Q: The target is the flagellar biosynthesis protein FlgN from Gammaproteobacteria: MIEPSLILSLLNKQQEHLQVLLSLLKSELAAISSRDVERLDQGCVSKVQQLELIQQLDQQISELPQLAELKNQSWFSDAVSQLDNLLEQCKEQNEVNRQSVEQSQLVVERFKHEILQNRGKAGLTYTAKGKPAVDSIGKGIKA

The starting nanobody, numbered sequentially along its chain, is: EVQLVESGGGLVQAGGSLRLSCVASGITVRDHDMAWYRQPPGNERDWVATILGPFKVYADSVKGRFTVSRDNAKNTLYLQMNSLEPEDTATYYCWDDDNKIWGQGTLVTVSS

In silico complex, binder last:
């Protein structure tokens, strides 16, 4: 019923943001392993910026007036599931990085751990692990 | 300057398969929001499938039977249509949503 072009373009931007975040997290593990504090600090700045882009776009999608209807559309659910899988990969990589920092006894800037832990929601607002998918038309954010 | 040329349509029996092609010039299909639409005889165009980045999405009527894909080396969009039904009879159009450009269409007729 709802044609996908505008919505899919927003989801694709979010997919790109999450891929960049995953790449930053993998690069972070390499910096932990080499004990390169300067790379760790630079990577933390990039992660914060990337998380802000993700949050801003998550909010934009959450405010779409058609969101309640979209959550009932199978193509939207399929696309969102792909984003959720990518977010889970980021959370897994972040946990690996957190453990690696602890074992190495490195002094690490606070944003490496806090970023995903503080913003470690179960998922994006519109994807929250199968729970607040959609209940009513027009509420979007609170549904 | 942007052109989309569909091909691969024809007559096929129910249960059969066809692969449609859409050759693009003046754009790079990899970077664009590309779609297939179809227009049954005497009806309006209906959305069939869209490909953008890693996302491939389908109308419920074709999900599981049709697959959209692209070949970036040939700058070509494909629609693989399996398990065809007479209701799939239509002129199929390639659409570039970024430029709002249609191809000329290719006719698919599915006989029972």
């Amino acid at each position: 019923m709802i044609e996908p072009s505008l919505i899919l373009s927003l989801l694709n931007k979010q997919q790109e943001h999450l891929q960049v975040l995953l790449s930053l997290l993998k690069s972070e593990l390499a910096a932990i392993s080499s004990r390169d504090v300067e790379r760790l600090d630079q990577g933390c700045v990039s992660k914060v910026q990337q998380l802000e882009l993700i949050q801003q776009l998550d909010q934009q999608i959450s405010e779409l007036p058609q969101l309640a209807e979209l959550k009932n559309q199978s193509w939207f659910s399929d696309a969102v599931s792909q984003l959720d899988n990518l977010l889970e990969q980021c959370k897994e990589q972040n946990e690996v990085n957190r453990q690696s920092v602890e074992q190495s006894q490195l002094v690490v800037e606070r944003f490496k751990h806090e970023i995903l832990q503080n913003r470690g929601k179960a998922g994006l607002t519109y994807t929250a692990k199968g729970k607040p998918a959609v209940d009513s038309i027009g509420k979007g954010i609170k549904a | 300057e942007v052109q989309l040329v569909e091909s691969g349509g024809g007559l096929v029996q129910a249960g059969g398969s066809l692969r449609l092609s859409c050759v693009a010039s003046g754009i790079t299909v990899r970077d664009h929001d590309m779609a297939w639409y179809r227009q049954p005889p005497g009806n309006e165009r209906d959305w069939v499938a869209t490909i953008l980045g890693p996302f491939k999405v389908y109308a419920d009527s074709v999900k599981g039977r049709f697959t959209v894909s692209r070949d970036n080396a040939k700058n070509t969009l494909y629609l693989q249509m399996n398990s065809l039904e007479p209701e799939d009879t239509a002129t199929y159009y390639c659409w570039d949503d970024d430029n709002k450009i249609w191809g000329q269409g290719t006719l698919v007729t599915v006989s029972s």

A: Every structure and binding outcome here is computed rather than measured.

Q: Is complex formation favoured or disfavoured by Phe55Tyr in the binder's CDR2?

A: Disfavoured, in the prediction. Phe55 lies against the target's helical residues Leu8, Leu11, Asn12, Gln15, Ala79, Gln82 and Leu83. Tyrosine hydrogen-bonds to Gln15 but loses Leu83, suggesting that a hydroxyl fits poorly in this partly hydrophobic site. Phe55 stays.

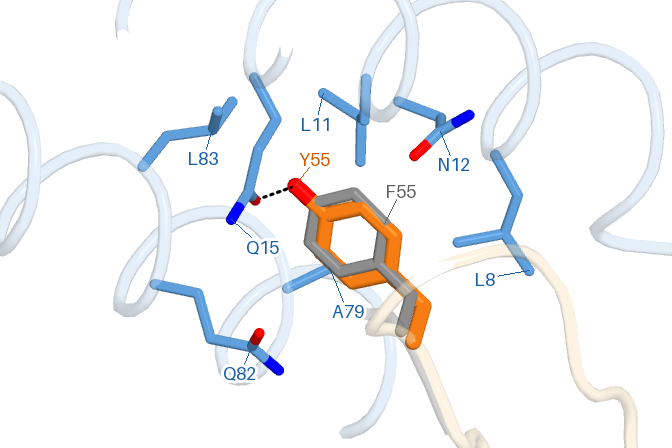
Phe55Tyr near Leu8, Leu11, Gln15 and Leu83, with the old side chain gray, the new one orange and target residues blue. Each close-up shows one of several predicted models, with close polar atoms joined by dashes; the text counts only contacts that most of the models share.

Q: Relative to the running best, would Phe55Leu+Tyr58His in CDR2 be expected to raise or lower binding?

A: Lower it sharply, most likely. Leu55 loses the target's Leu8, Ala79 and Leu83, while binder position 58 only grazes Trp75 either way. The binder gains an Asp33 contact with Ser5 and a Lys56 backbone hydrogen bond to Gln82. Lost hydrophobic packing is the likely cost, though this trial cannot separate the mutations. Both are dropped.

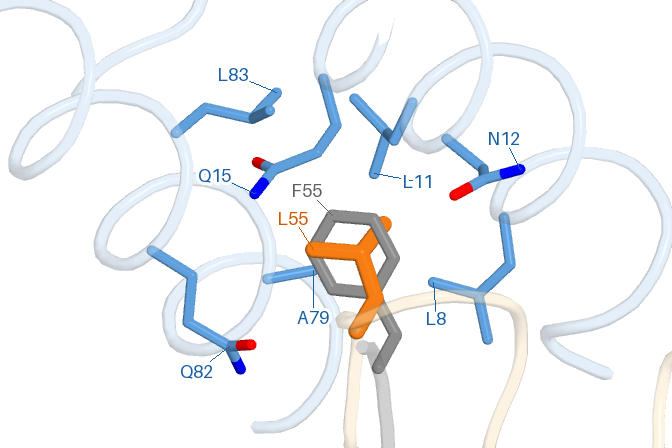
Phe55Leu beside target Leu8, Ala79 and Leu83.

Q: Is the Asp97Tyr variant, in CDR3, an improvement over the running best?

A: No, it is predicted to be on par. Asp97 only brushes the target's Ser5. Tyrosine rests against Ser5 and Glu3 and hydrogen-bonds to the latter, while the binder's Asp33 bonds to Ser5. These added contacts bring no evident benefit, so Asp97 stays.

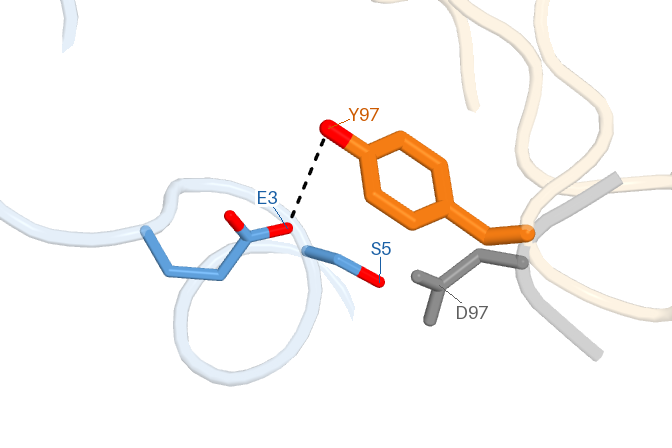
Asp97Tyr beside target Glu3 and Ser5.

Q: Would ordering Leu52Asn+Val57Thr+Asp97Val give me a better binder than I have now?

A: No, a much worse one by prediction, with no reliable placement on the target. In CDR2, Leu52 previously touched the target's Leu8, Ser9 and Asn12, and Val57 touched Pro4, Leu8 and Trp75. Threonine could put a hydroxyl against that nonpolar patch, but no single mutation can be blamed. None is kept.

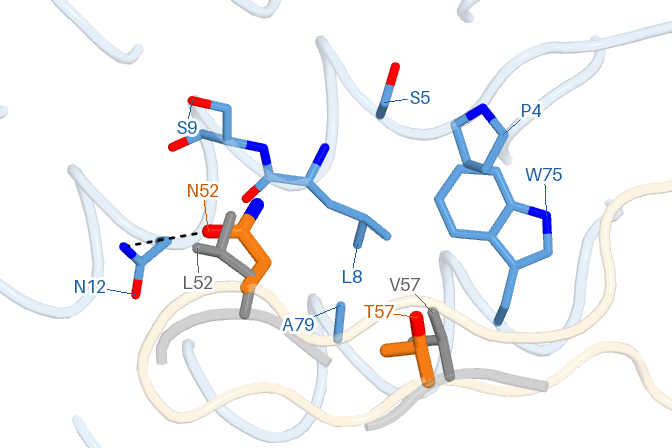
Leu52Asn and Val57Thr with target Pro4, Leu8, Asn12 and Trp75.

Q: Is the Pro54Tyr variant, in CDR2, likely to gain or lose affinity?

A: It is predicted to gain. Proline touched only the target's Gln15. Tyrosine lies against Gln15 and Gln19, and its backbone hydrogen-bonds to Asn12 and Gln82. Replacing proline frees a backbone NH and relaxes the loop's geometry, which may help it meet these amides, while the ring covers more surface. This becomes the running best.

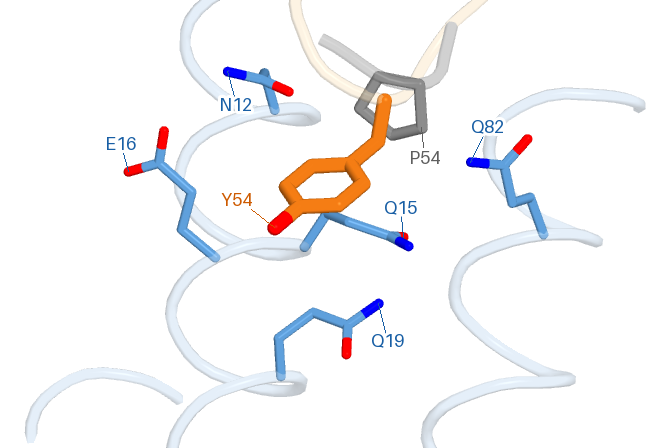
Pro54Tyr among target Asn12, Gln15, Gln19 and Gln82.

Q: Does Asp97Glu favour or disfavour the complex?

A: The prediction disfavours it. In the running best, Asp97 hydrogen-bonds to the target's Ser5; glutamate keeps the contact without the bond. The binder also loses both Tyr54 backbone bonds and one from Lys63 to Ser74. The charge is unchanged, so the extra length may be shifting the fit. Asp97 stays.

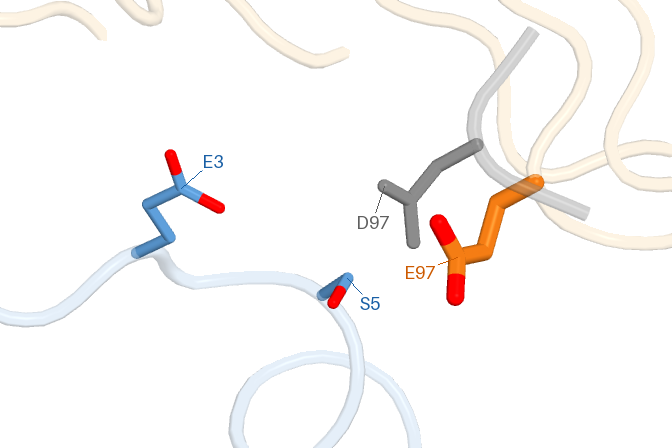
Asp97Glu near target Glu3 and Ser5.

Q: Would Phe55Leu alone be expected to raise or lower binding?

A: Lower it greatly, most likely. Leucine picks up the target's Leu8 but gives up Ala79 and Leu83. The binder's neighbouring Tyr54 also loses its Gln15 contact and both backbone bonds. Hydrophobicity alone seems insufficient: phenylalanine's reach and flat shape probably span the site and steady the loop. Phe55 stays.

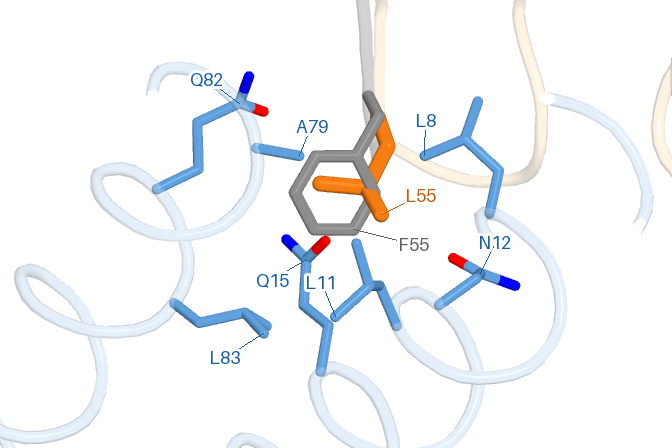
Phe55Leu with target Leu8, Leu11, Ala79 and Leu83.

Q: Is Met34Ile+Tyr54Pro an improvement over the running best?

A: No, it is a predicted step backward. Binder position 34, in CDR1, has no lasting target contact with either residue. Proline at 54 retains Gln15 but loses Gln19 and the backbone bonds to Asn12 and Gln82; the binder's Lys63 also loses its bond to Ser74. This agrees with the earlier gain from tyrosine, although Ile34 may contribute. Neither is kept.

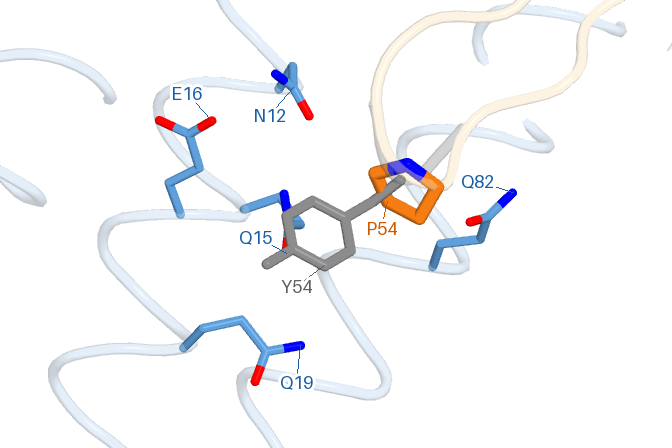
Tyr54Pro near target Asn12, Gln15, Gln19 and Gln82.

Q: Would ordering Asp33Asn, in CDR1, give me a better binder?

A: No, the prediction is a far worse one. Asp33 rests against the target's Ser5. Asparagine hydrogen-bonds to that residue's backbone, while the binder's Tyr54 loses its bond to Gln82. The negative charge may matter, but these small contact changes do not explain so large a drop. Asp33 stays.

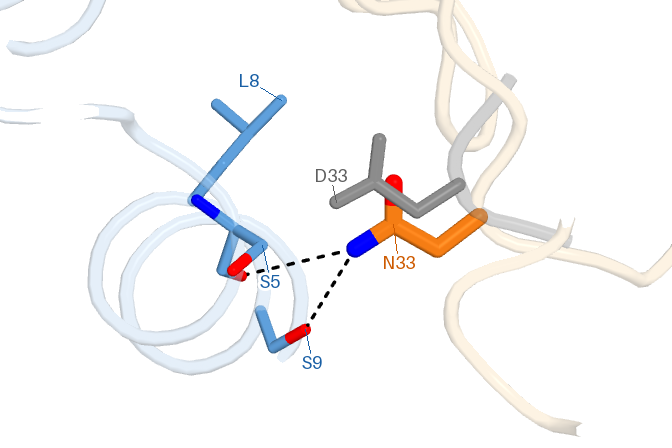
Asp33Asn beside target Ser5, Leu8 and Ser9.

Q: Assess whether Leu52Trp+Asp97Glu is likely to gain or lose affinity.

A: It is predicted to lose a great deal. Trp52 keeps the target's Leu8 and Ser9 but trades packing against Asn12 for a backbone hydrogen bond. Glu97 again loses the bond to Ser5, and the binder's Tyr54 loses its bond to Gln82. Asp97Glu alone cost less, so the bulky indole probably adds to the damage. Both are dropped.

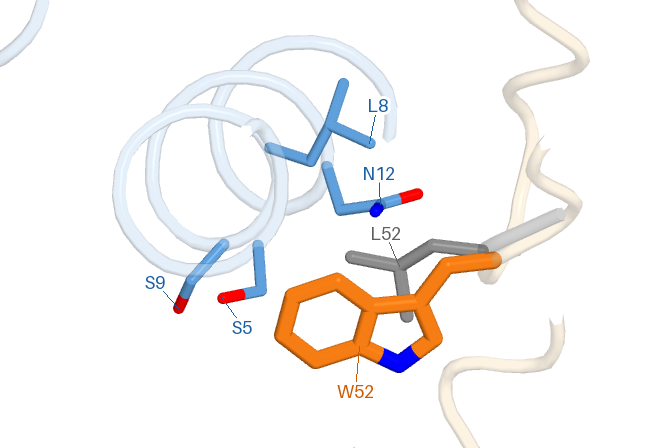
Leu52Trp beside target Leu8, Ser9 and Asn12.

Q: Is complex formation favoured or disfavoured by Val29Ile+Leu52Asp?

A: Favoured, according to the prediction. Binder position 29, in CDR1, makes no persistent target contact before or after. Asp52 keeps Leu8, gives up leucine's packing against Ser9 and Asn12, and gains a backbone hydrogen bond to Asn12. Trp52 made such a bond too, so the bond alone is an unlikely explanation. A short, charged side chain may suit this polar edge, though Ile29 could help indirectly. Both enter the running best.

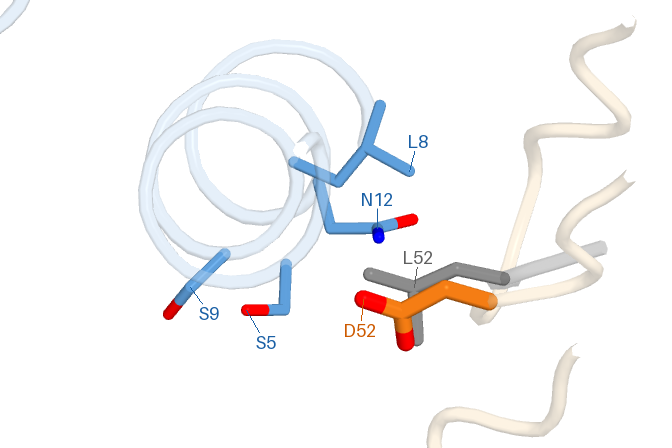
Leu52Asp near target Leu8, Ser9 and Asn12.

Q: Should Phe55Trp raise or lower binding relative to the running best?

A: It is expected to lower it steeply, and no dependable bound arrangement emerges. Phenylalanine was nestled among target residues including Leu11, Ala79 and Leu83, and the larger double ring probably does not fit there. Phe55 stays.

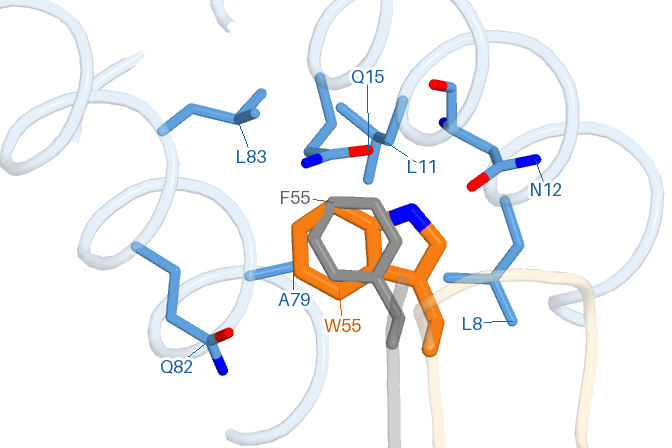
Phe55Trp with target Leu11, Gln15, Ala79 and Leu83.

Q: Is Thr28Asn+Gly53Lys+Val57Leu an improvement over the running best?

A: Yes, a predicted improvement. Binder position 28, in CDR1, remains without a stable contact. In CDR2, Gly53 skimmed the target's Asn12, whereas lysine skims Glu16, too lightly to claim a salt bridge. Leu57 keeps Pro4 and Trp75 but leaves Leu8.

The binder's framework residues Tyr37 and Trp47 now press against Glu3. Asp52 bonds to Asn12 through its side chain instead of its backbone, while Tyr54 loses its backbone bond to Asn12 and Asp33 leaves Ser5. The binder may be settling into a better position, but no one mutation can take the credit. All three are carried forward.

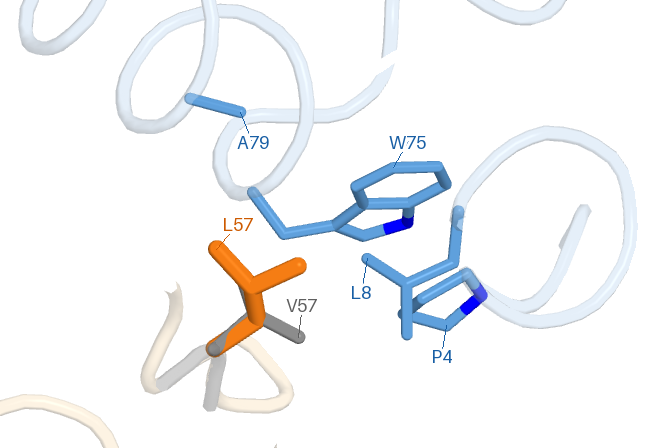
Val57Leu beside target Pro4, Leu8 and Trp75.

Q: Would ordering Asp52Leu+Phe55His give me a better binder?

A: No, a far worse one in the prediction, which cannot place it with confidence. Leucine cannot make Asp52's side-chain bond to the target's Asn12, and histidine is smaller and more polar than the ring that met Leu11 and Leu83. Earlier designs tolerated Leu52, so His55 is the stronger suspect, though it is not tested alone. Neither is kept.

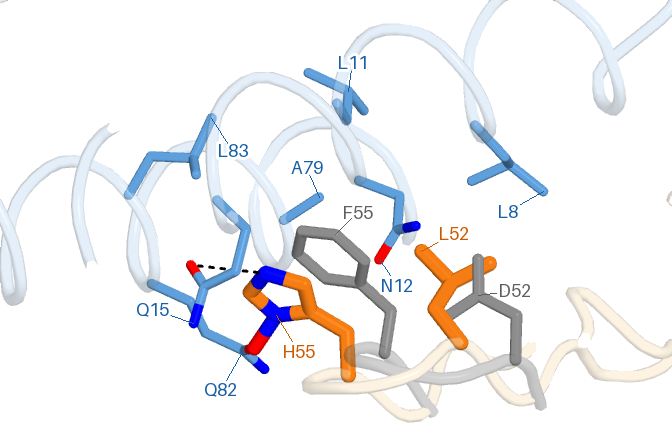
Phe55His and Asp52Leu with target Leu8, Leu11, Asn12 and Leu83.

Q: Is Asp52Ile+Leu57Tyr+Tyr58Ser likely to gain or lose affinity?

A: It is predicted to lose heavily, with no trustworthy binding position. Ile52 removes the carboxylate that bonded to the target's Asn12, Tyr57 may crowd Pro4 and Trp75, and Ser58 removes a ring that only grazed Trp75. Their effects cannot be separated, and all are dropped.

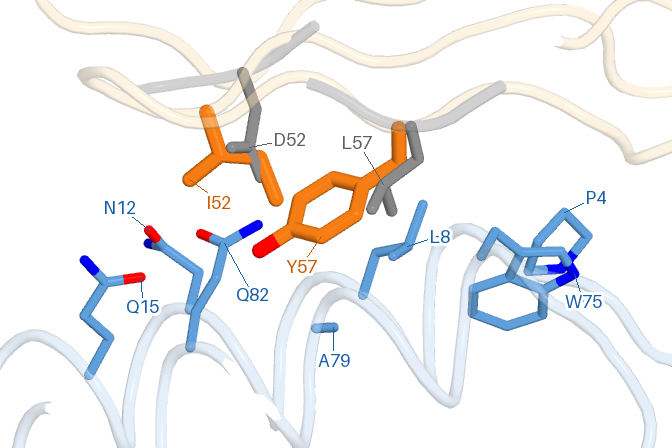
Leu57Tyr and Asp52Ile with target Pro4, Leu8, Asn12 and Trp75.

Q: Which design is best overall?

A: The one carrying Thr28Asn+Val29Ile+Leu52Asp+Gly53Lys+Pro54Tyr+Val57Leu. It has a confidently modelled interface and is predicted to bind far better than the start: EVQLVESGGGLVQAGGSLRLSCVASGINIRDHDMAWYRQPPGNERDWVATIDKYFKLYADSVKGRFTVSRDNAKNTLYLQMNSLEPEDTATYYCWDDDNKIWGQGTLVTVSS

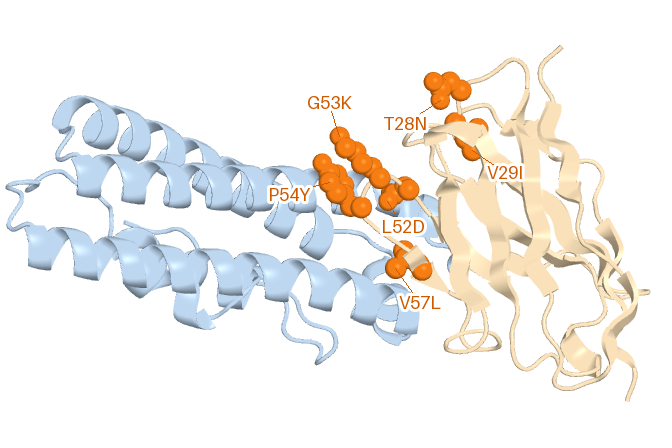
The final complex, with the target pale blue, the binder pale orange and side chains that differ from the start as orange spheres.

Q: What does this target want from a binder?

A: The predictions favour an interface built around CDR2. Phenylalanine at binder position 55 meets the target's Leu11, Ala79, Leu83 and nearby amides, and every design replacing it fares worse. Tyrosine is preferred to proline at 54, where it lies against Asn12, Gln15 and Glu16 and bonds to Gln82 through its backbone. Aspartate at 52 beside Asn12 and leucine at 57 against Pro4 and Trp75 also appear suitable, though both arrive with other mutations.

The binder's framework supplies further contacts, none tested by mutation: Tyr37 bonds to the target's Glu3, Trp47 rests on Glu3, Pro4 and Trp75, Asp60 bonds to Ser74, and Lys63 forms a salt bridge with Asp78.

The predictions argue against changing the size or polarity of Phe55, against asparagine in place of Asp33, against glutamate at 97 and probably against tryptophan at 52. An extra hydrogen bond is not enough reason to keep a mutation, since several variants gain one with no predicted benefit.